User: The target is an ATP cone domain-containing protein from Eubacteriales.

Target sequence: MKVTKRDGRIQDFDKNKIKVSIMRASDDAKIPLNTSDIENITDSILKEMPEKDVVEVIEIHKVAIKVLKDFGFNKIALLFDEASSLT

Starting antibody Fv, with heavy (HC) and light (LC) chains each numbered sequentially: VH: QVQLVQSGAEVKKPGESLKISCKGSGYDFTKFFIGWVRQKPGKGLEWVGIINPSSGNTRYSPSFQGLVTFSADKSSSTAYLQWSSLQASDTAIYYCARDEPFFADPEFDVWGQGTTVTVSS VL: QSVLTQPPSASGTPGQRVTISCSGGSSNIGLYFVNWYQQLPATAPKLLIYNNNERLSGVSDRFSGSKSGTSASLAISGLQSVDEADYFCAAYDRSVRGALFGGGTKLTVL

Structure prediction before any mutation:
């Protein structure tokens, strides 16, 4: 699976990029997530992603926000949504 | 062609205010963050902070909190860095740089040419 | 003081391979990805390497990056005089909640 970035570059999908983005958002929210929480959220995002060869970063971003809300992390979802507020 | 063009060099005295600009072109300005980076004469790069031009949200390096203010004008695709009271220690080159916001890493792929700010009595 | 540690200088002769180290900690390189910037004299920095080891389009394959633990390395093979520049590593730092740069390495080609 590949990812199209906002600047049009295509790169290999790296789930660790999702993990560090969630970790940053949880730090910003002052709601620390442990490793197990981050792994479970990331795994749920991967399961809800569309089955495509190439996925846009904005599609991943939308799935991540939905999953964070489903886990009850609404403040983390809001701070993670900071980049998607550009749309 | 994606580019960031910064305002020209400034010579100021301590205590004066200053606002410098960074205009983006060739891309959707509201899709990327703008970072500010300082380089003192003969020294390395220092992260000043970042602004989301779409929301106006900002984050400052702890070393610059309360010393500078960022703003952005979406309609002119321009970001601003300003001081209310310059000090001699603010003498440096100030760069703006574009950052991809999703992956939470400092990936500055496009840089402005820099604005030289000289503060002396 | 939150800086990534780089040697202040490095040197080599044309054709040699040179490495530039970048030492950080568990709040930055240990958790996050490393980028490398080149700054030619009197110019703005430009991105060379992102995501630890990915080259930006147009960057020579003589440049490569790697990361291990809390440290990163930039390697330049087939050294050329045009490679004389300052080189900076960078990573997100959890304590700063933002970017952190290395102190820079001045590369001289002898």
């Amino acid at each position: 699976m590949k990812v199209t970035k906002r600047d049009g570059r295509i790169q290999d999908f790296d789930k660790n990029k999702i993990k560090v983005s969630i970790m940053r958002a949880s730090d910003d929210a002052k709601i620390p997530l442990n490793t197990s929480d981050i792994e479970n959220i990331t795994d749920s995002i991967l399961k809800e992603m569309p089955e495509k060869d190439v996925v846009e970063v904005i599609e991943i971003h939308k799935v991540a926000i939905k999953v964070l809300k489903d886990f009850g992390f609404n403040k983390i979802a809001l701070l993670f949504d900071e980049a998607s507020s550009l749309t | 062609q994606v580019q960031l063009v910064q305002s020209g060099a400034e010579v100021k005295k301590p205590g004066e205010s200053l606002k410098i600009s960074c205009k983006g072109s060739g891309y959707d300005f509201t899709k990327f963050f703008i970072g500010w980076v300082r380089q003192k004469p003969g020294k390395g790069l220092e992260w000043v902070g970042i602004i989301n031009p779409s929301s106006g949200n900002t984050r400052y390096s702890p070393s610059f909190q309360g010393l500078v203010t960022f703003s952005a004008d979406k309609s002119s695709s321009t970001a601003y860095l300003q001081w209310s009271s310059l000090q001699a220690s603010d003498t440096a080159i100030y760069y703006c740089a574009r950052d991809e916001p999703f992956f939470a890493d400092p990936e500055f792929d496009v840089w402005g040419q820099g604005t030289t700010v000289t503060v002396s009595s | 003081q939150s800086v990534l540690t780089q040697p202040p200088s490095a040197s080599g002769t044309p054709g040699q391979r040179v490495t530039i180290s970048c030492s950080g900690g568990s709040s930055n390189i240990g958790l996050y990805f490393v980028n490398w910037y080149q700054q030619l004299p009197a110019t703005a920095p430009k991105l060379l390497i992102y995501n630890n080891n990915e080259r930006l389009s147009g960057v020579s394959d003589r440049f490569s990056g790697s990361k291990s633990g809390t440290s990163a390395s930039l390697a330049i093979s087939g050294l050329q005089s045009v490679d004389e520049a300052d080189y900076f590593c960078a990573a997100y730092d959890r304590s700063v909640r933002g970017a952190l740069f290395g102190g820079g390495t001045k590369l001289t080609v002898l």

Reply: Every structure and change in binding described here is a computed prediction, not a measurement.

User: What does HC Asn57Phe do as a first step?

Reply: It leaves predicted binding about the same. Asn57, in CDR-H2, has no stable partner, while the phenylalanine rests against target Glu82 and Ala83. Elsewhere, HC Phe103 loses touch with target Lys5. The starting design remains the current lead.

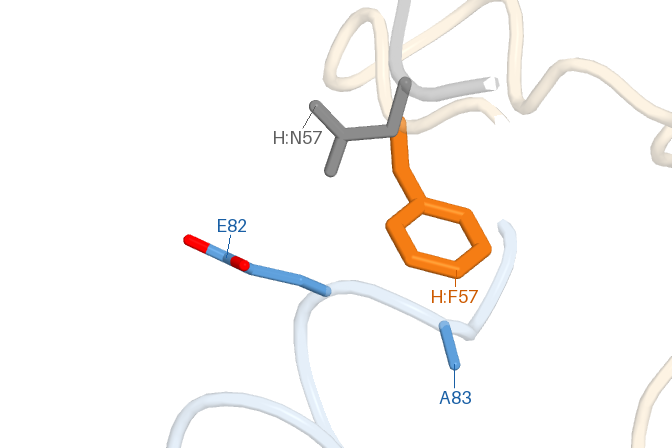
HC Asn57Phe beside target Glu82 and Ala83, with the old side chain gray, the new one orange and target residues blue. Each close-up shows one of several predicted models, with close polar atoms joined by dashes; some don't hold up in repeat predictions, and the text doesn't count them.

User: What if HC Asn57Phe is paired with HC Phe33Asn?

Reply: The calculation favors the pair, and both enter the current lead. In CDR-H1, Phe33 only grazes target Glu82 and Ala83, whereas Asn33 hydrogen-bonds to the Ala83 backbone. Phe57 again covers those target residues, and HC Ser55 gains a bond to the Glu82 backbone. Since Phe57 alone changes little, the small polar Asn33 probably makes the difference, perhaps in cooperation with it.

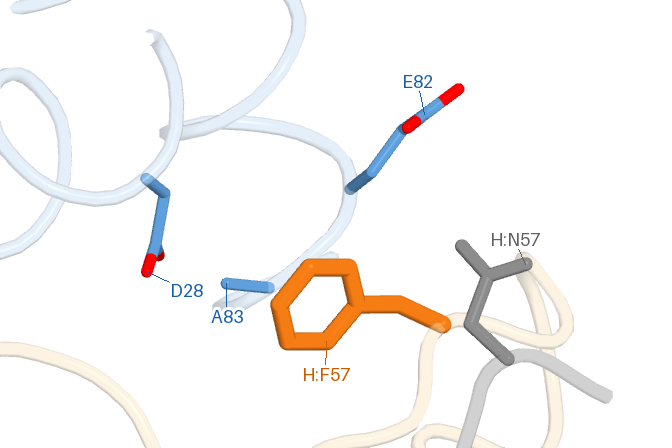
HC Asn57Phe with target Asp28, Glu82 and Ala83.

User: How about HC Phe102Leu with LC Asn51Ser?

Reply: Predicted binding hardly moves, so neither is kept. In CDR-H3, Phe102 lies on a largely hydrophobic patch of target Val57, Ile60, His61, Phe80 and Leu86. Leucine gives up Ile60 and Phe80 but reaches Ser84. In CDR-L2, serine preserves the asparagine's hydrogen bond to target Lys17. Both smaller residues seem to do much the same job.

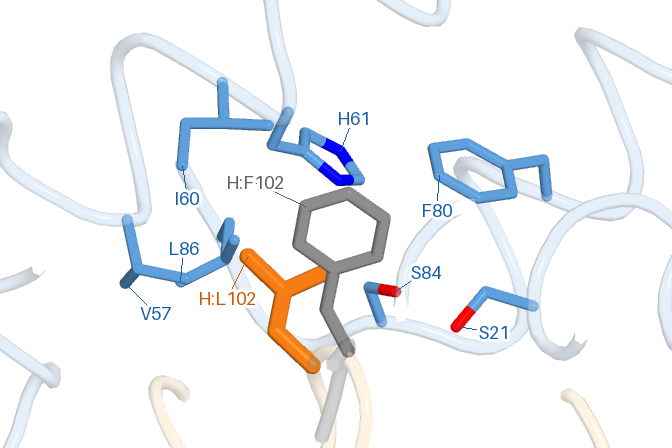
HC Phe102Leu among target Val57, Ile60, His61, Phe80, Ser84 and Leu86.

User: And HC Pro101Gly, LC Leu56Ile and LC Tyr92Glu together?

Reply: This step is predicted to strengthen binding, and all three join the current lead. Pro101 leans on target Arg6 and Ser84, while the more flexible glycine hydrogen-bonds to Arg6 through its backbone, as HC Glu100 now does too. Ile56 touches target Arg9 just as leucine does. In CDR-L3, Glu92 keeps the tyrosine's contact with target Arg24 and adds a salt bridge. The backbone bonds and the charge pair are both plausible causes, but their effects cannot be separated.

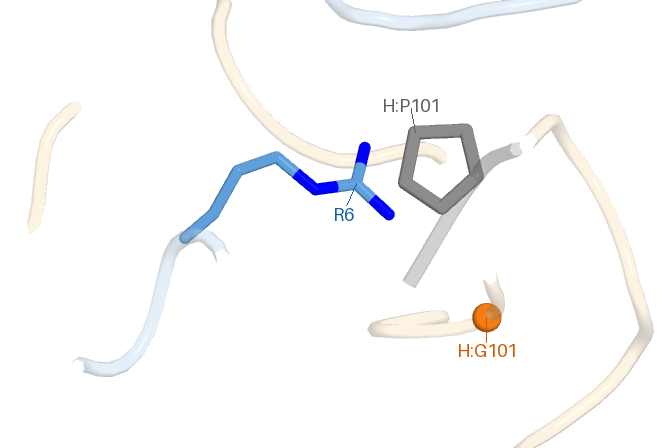
HC Pro101Gly near target Arg6, with the old binder laid onto the new pose.

User: What happens with HC Arg59Glu?

Reply: It is disfavored by the calculation, and Arg59 stays. This CDR-H2 arginine lies against the like-charged target Arg24 but forms a salt bridge with target Asp28. Glutamate loses that bridge and scarcely reaches Arg24, while several LC contacts also disappear. Pairing with Asp28 apparently matters more than relieving the repulsion.

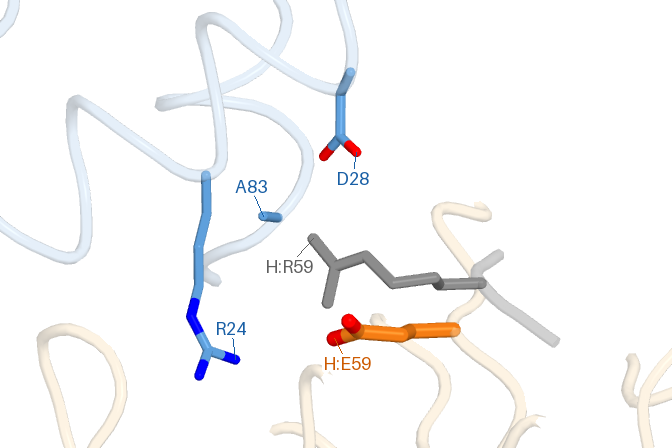
HC Arg59Glu with target Arg24, Asp28 and Ala83.

User: What about combining HC Asn33Tyr, Arg59Lys and Phe103Tyr?

Reply: Together they are predicted to weaken binding, and all are dropped. Tyr33 keeps the backbone bond to target Ala83, and Lys59 keeps the bridge to target Asp28 but leaves Arg24. In the current lead, Phe103 sits against target Ser21, Val57, Ile60 and Phe80, with a backbone bond to Arg24. Tyrosine holds Val57 and Ile60 but shifts toward Val3, Lys17 and the Asp14 backbone. HC Glu100 also loses its salt bridge to target Arg6. A displaced CDR-H3 may be responsible, though no single replacement can be blamed.

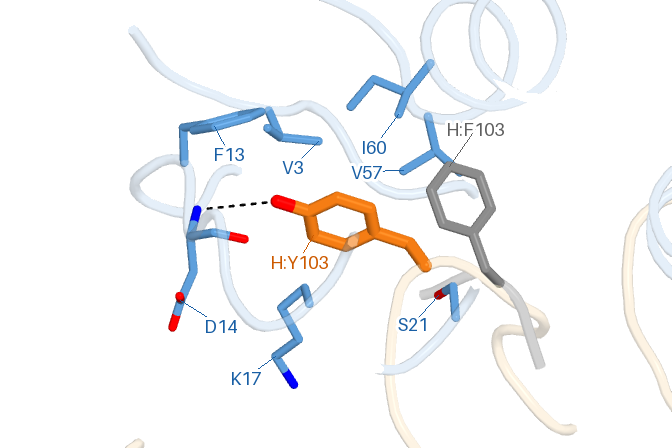
HC Phe103Tyr among target Val3, Asp14, Lys17, Ser21, Val57 and Ile60.

User: How do HC Lys31Ala and Glu107Asp fare?

Reply: The calculation disfavors them, so the current lead stands. Ala31 retains the lysine's backbone hydrogen bond to target Arg6, and Asp107 retains the glutamate's salt bridges to target Lys5 and Arg9. Both side chains are shorter, but the contacts do not explain the result.

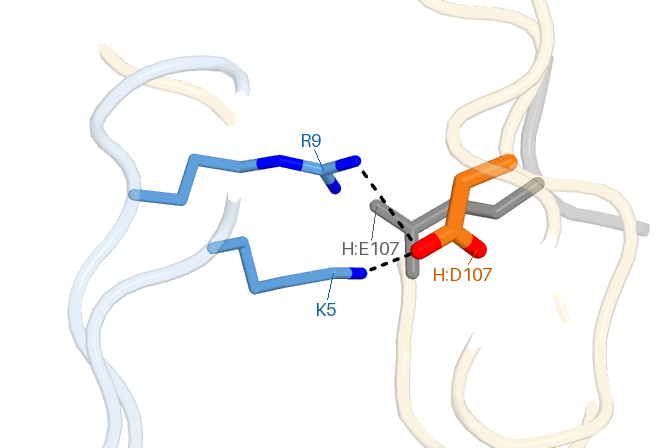
HC Glu107Asp with target Lys5 and Arg9.

User: What does HC Phe103Asn do?

Reply: Binding is predicted to stay about level, and Phe103 remains. Asparagine gives up target Val57 and Ile60 but keeps Ser21, Phe80 and the backbone bond to Arg24. It also touches Ser84 and hydrogen-bonds to His61. Polar contacts may compensate for the lost hydrophobic ones.

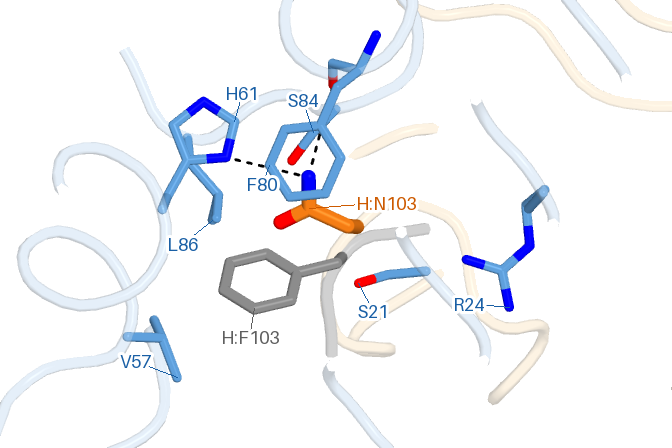
HC Phe103Asn among target Ser21, Arg24, Val57, His61, Phe80 and Ser84.

User: Suppose HC Phe32Ile comes with LC Phe33Leu and LC Arg97Lys?

Reply: That is predicted to weaken binding greatly, and none is kept. Ile32 still touches target Arg6. In CDR-L1, Phe33 spans target Asp14, Asn16 and Lys17, whereas leucine reaches only Lys17. Lys97 preserves the salt bridge to target Asp28 but loses the arginine's bond to the Asp27 backbone. LC Tyr32 also leaves target Met23, and LC Asn51 loses its bond to Lys17. A loosened LC surface is a likely cause, though the replacements are not tested separately.

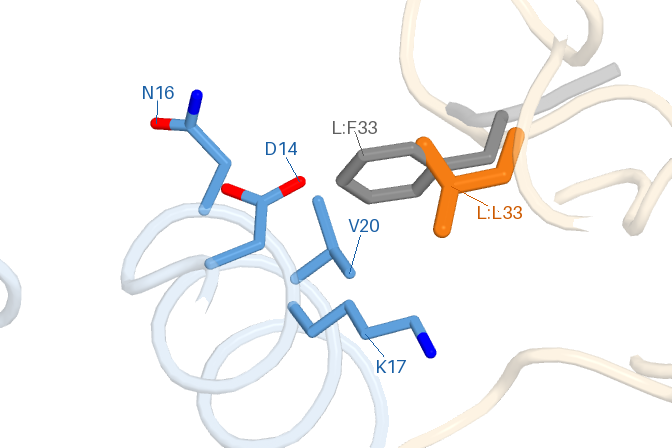
LC Phe33Leu with target Asp14, Asn16, Lys17 and Val20.

User: What about reversing a charge with HC Asp109Lys?

Reply: The calculation is essentially indifferent, so Asp109 stays. At the base of CDR-H3, aspartate pairs with target Arg9 while sitting near the like-charged Asp7. Lysine pairs with Asp7 and sits near Arg9 instead. Either charge meets both attraction and repulsion, which probably explains the tie.

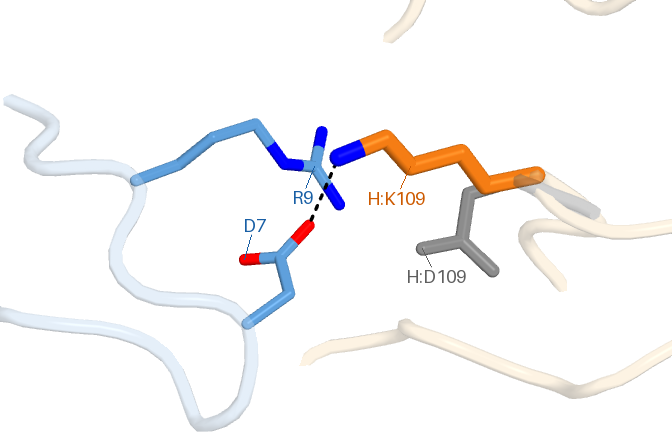
HC Asp109Lys with target Asp7 and Arg9.

User: And HC Asp105Glu?

Reply: This replacement is favored by the calculation and joins the current lead. Asp105, in CDR-H3, forms salt bridges with target Lys17 and Arg24. Glutamate bridges only to Lys17 but also lies along it, and HC Phe102 gains contact with target Lys5 and Gln11. The extra methylene may seat the loop better, while LC Glu92 still provides a partner for Arg24.

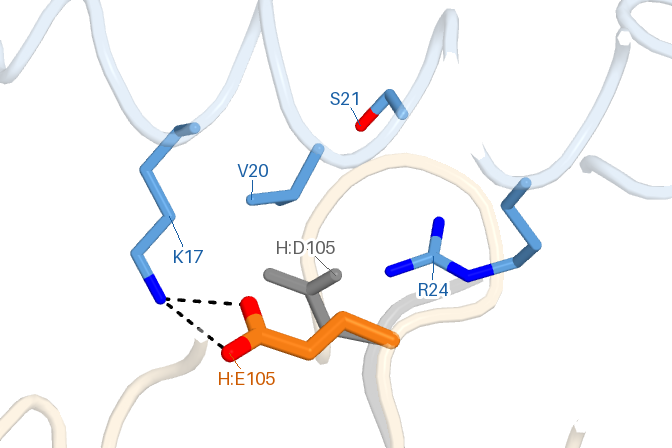
HC Asp105Glu with target Lys17, Val20, Ser21 and Arg24.

User: What follows from HC Asn52Asp with Ser54Asp?

Reply: Predicted binding weakens, and both are discarded. Asn52 hydrogen-bonds to target Ser85 and the backbones of Glu82 and Ser84, whereas Asp52 bonds only to the Ser85 backbone. Ser54 merely brushes target Thr87, while Asp54 bonds to both it and Ser85. Aspartate lacks the amide that can donate hydrogen bonds to backbone carbonyls, and added negative charge may sit poorly near target Glu82. Either could outweigh the new bonds.

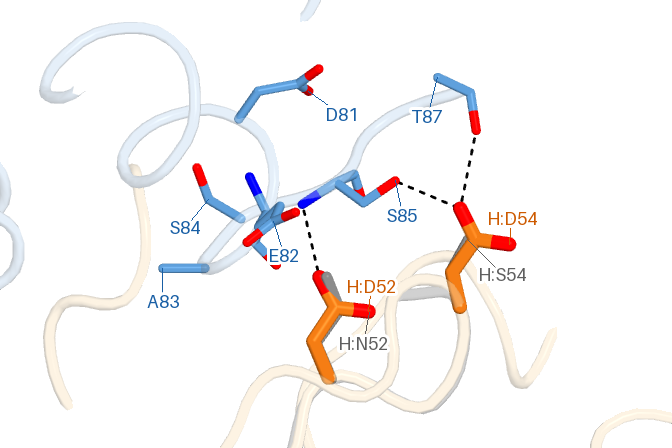
HC Asn52Asp and Ser54Asp beside target Asp81, Glu82, Ala83, Ser84, Ser85 and Thr87.

User: How does LC Arg94Phe turn out?

Reply: The calculation disfavors it, so Arg94 is retained. This CDR-L3 arginine rests on target Met23 and forms a salt bridge with Asp27. Phenylalanine supplies only the Met23 contact. LC Arg97 picks up a bridge to Asp27, but HC Phe103 loses its backbone bond to target Arg24. The site seems to suit a long side chain with a positive tip.

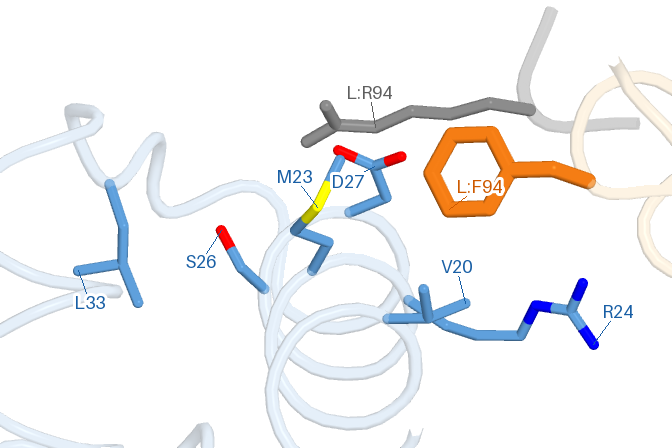
LC Arg94Phe with target Met23, Arg24 and Asp27.

User: What about HC Phe102Gly?

Reply: It is predicted to weaken binding, and the ring stays. In the current lead, Phe102 nestles among target Val3, Lys5, Gln11, Lys17 and Val57. Glycine fills none of that space, and HC Glu100 and Gly101 each lose a hydrogen bond with target Arg6. Leucine was tolerated in an earlier arrangement of the loop, so hydrophobic bulk may matter more than aromaticity.

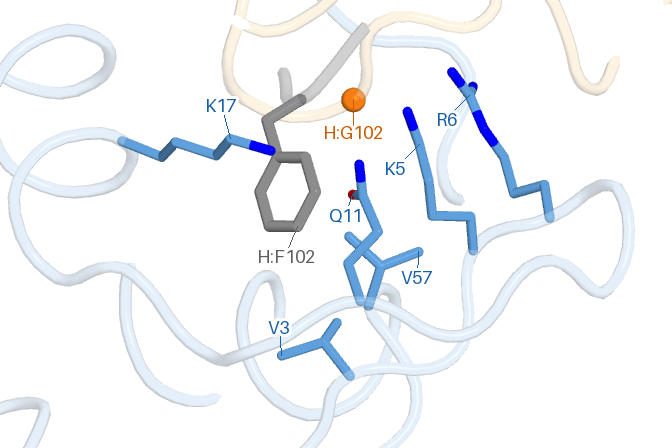
HC Phe102Gly among target Val3, Lys5, Arg6, Gln11, Lys17 and Val57.

User: And HC Phe103Gln?

Reply: Little changes in predicted binding, and the current lead keeps Phe103. Glutamine leaves target Val57, Ile60 and His61, holds Ser21 and Phe80, and adds hydrogen bonds to Arg24 and the Phe80 backbone. HC Phe102 shifts toward target Ser21 and Ile60, perhaps covering for the missing ring. As with asparagine, an amide seems acceptable here.

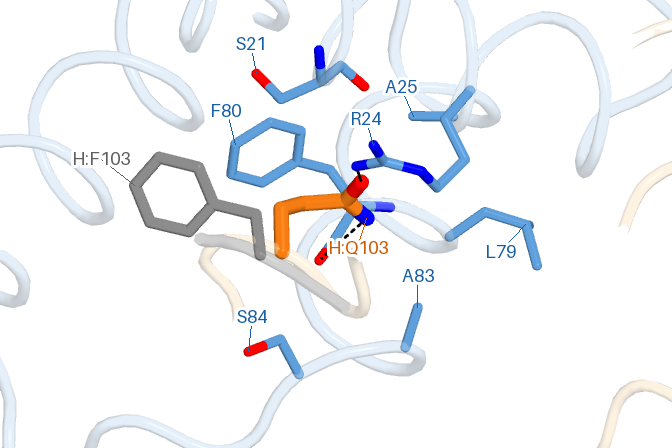
HC Phe103Gln with target Ser21, Arg24, Phe80 and Ser84.

User: What do LC Phe33Tyr and Arg97Tyr do together?

Reply: They are neither favored nor disfavored by the calculation, and neither is adopted. Tyr33 still lies against target Lys17 and turns the phenylalanine's contacts with Asp14 and Asn16 into hydrogen bonds. Tyr97 trades the arginine's bond to the target Asp27 backbone for contact with Asp27 and Asp28, including a hydrogen bond to Asp28. Both rings appear to cover much the same ground as the residues they replace.

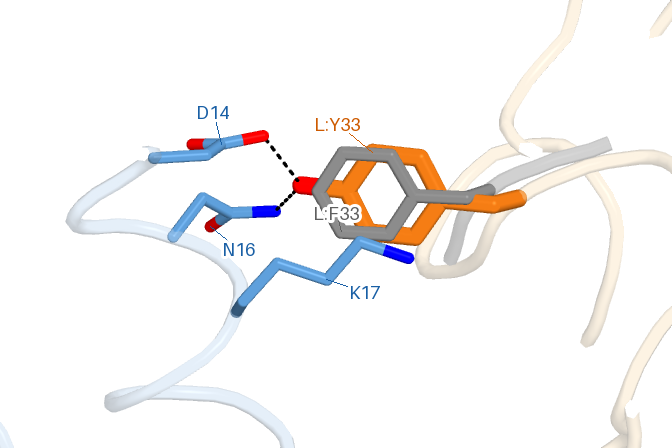
LC Phe33Tyr with target Asp14, Asn16 and Lys17.

User: Which design comes out best overall?

Reply: The current lead, which the calculation favors over the start by a wide margin, with a confidently predicted interface. It carries HC Phe33Asn, Asn57Phe, Pro101Gly and Asp105Glu, plus LC Leu56Ile and Tyr92Glu.

Its sequence is: VH: QVQLVQSGAEVKKPGESLKISCKGSGYDFTKFNIGWVRQKPGKGLEWVGIINPSSGFTRYSPSFQGLVTFSADKSSSTAYLQWSSLQASDTAIYYCARDEGFFAEPEFDVWGQGTTVTVSS VL: QSVLTQPPSASGTPGQRVTISCSGGSSNIGLYFVNWYQQLPATAPKLLIYNNNERISGVSDRFSGSKSGTSASLAISGLQSVDEADYFCAAEDRSVRGALFGGGTKLTVL

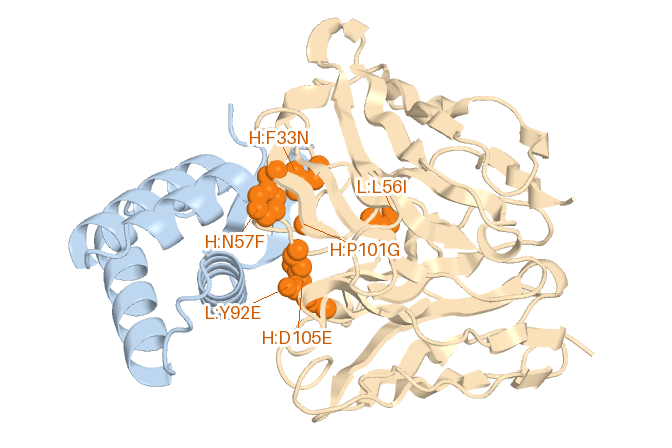
The final complex, with the target pale blue, the binder pale orange and side chains that differ from the start as orange spheres.

User: What does this target want from a binder?

Reply: The predictions favor a CDR-H3 with hydrophobic bulk at HC 102 and backbone bonds to target Arg6, here from Glu100 and Gly101. HC 103 faces target Ser21 and Phe80 and accepts phenylalanine or an amide.

They also favor matched charges: glutamates at HC 105, HC 107 and LC 92 facing target Lys17, Lys5 and Arg9, and Arg24 respectively, and arginines at HC 59 and LC 94 facing target Asp28 and Asp27. Asparagines at HC 33 and 52 suit the target backbone from Glu82 to Ser84, and a ring at LC 33 covers target Asp14, Asn16 and Lys17. Some of these preferences rest only on combined replacements.

The changes to avoid, by these predictions, are removing the HC 102 side chain, reversing the charge at HC 59, putting phenylalanine at LC 94, placing aspartates at both HC 52 and 54, and shrinking HC Phe32, LC Phe33 and LC Arg97 together.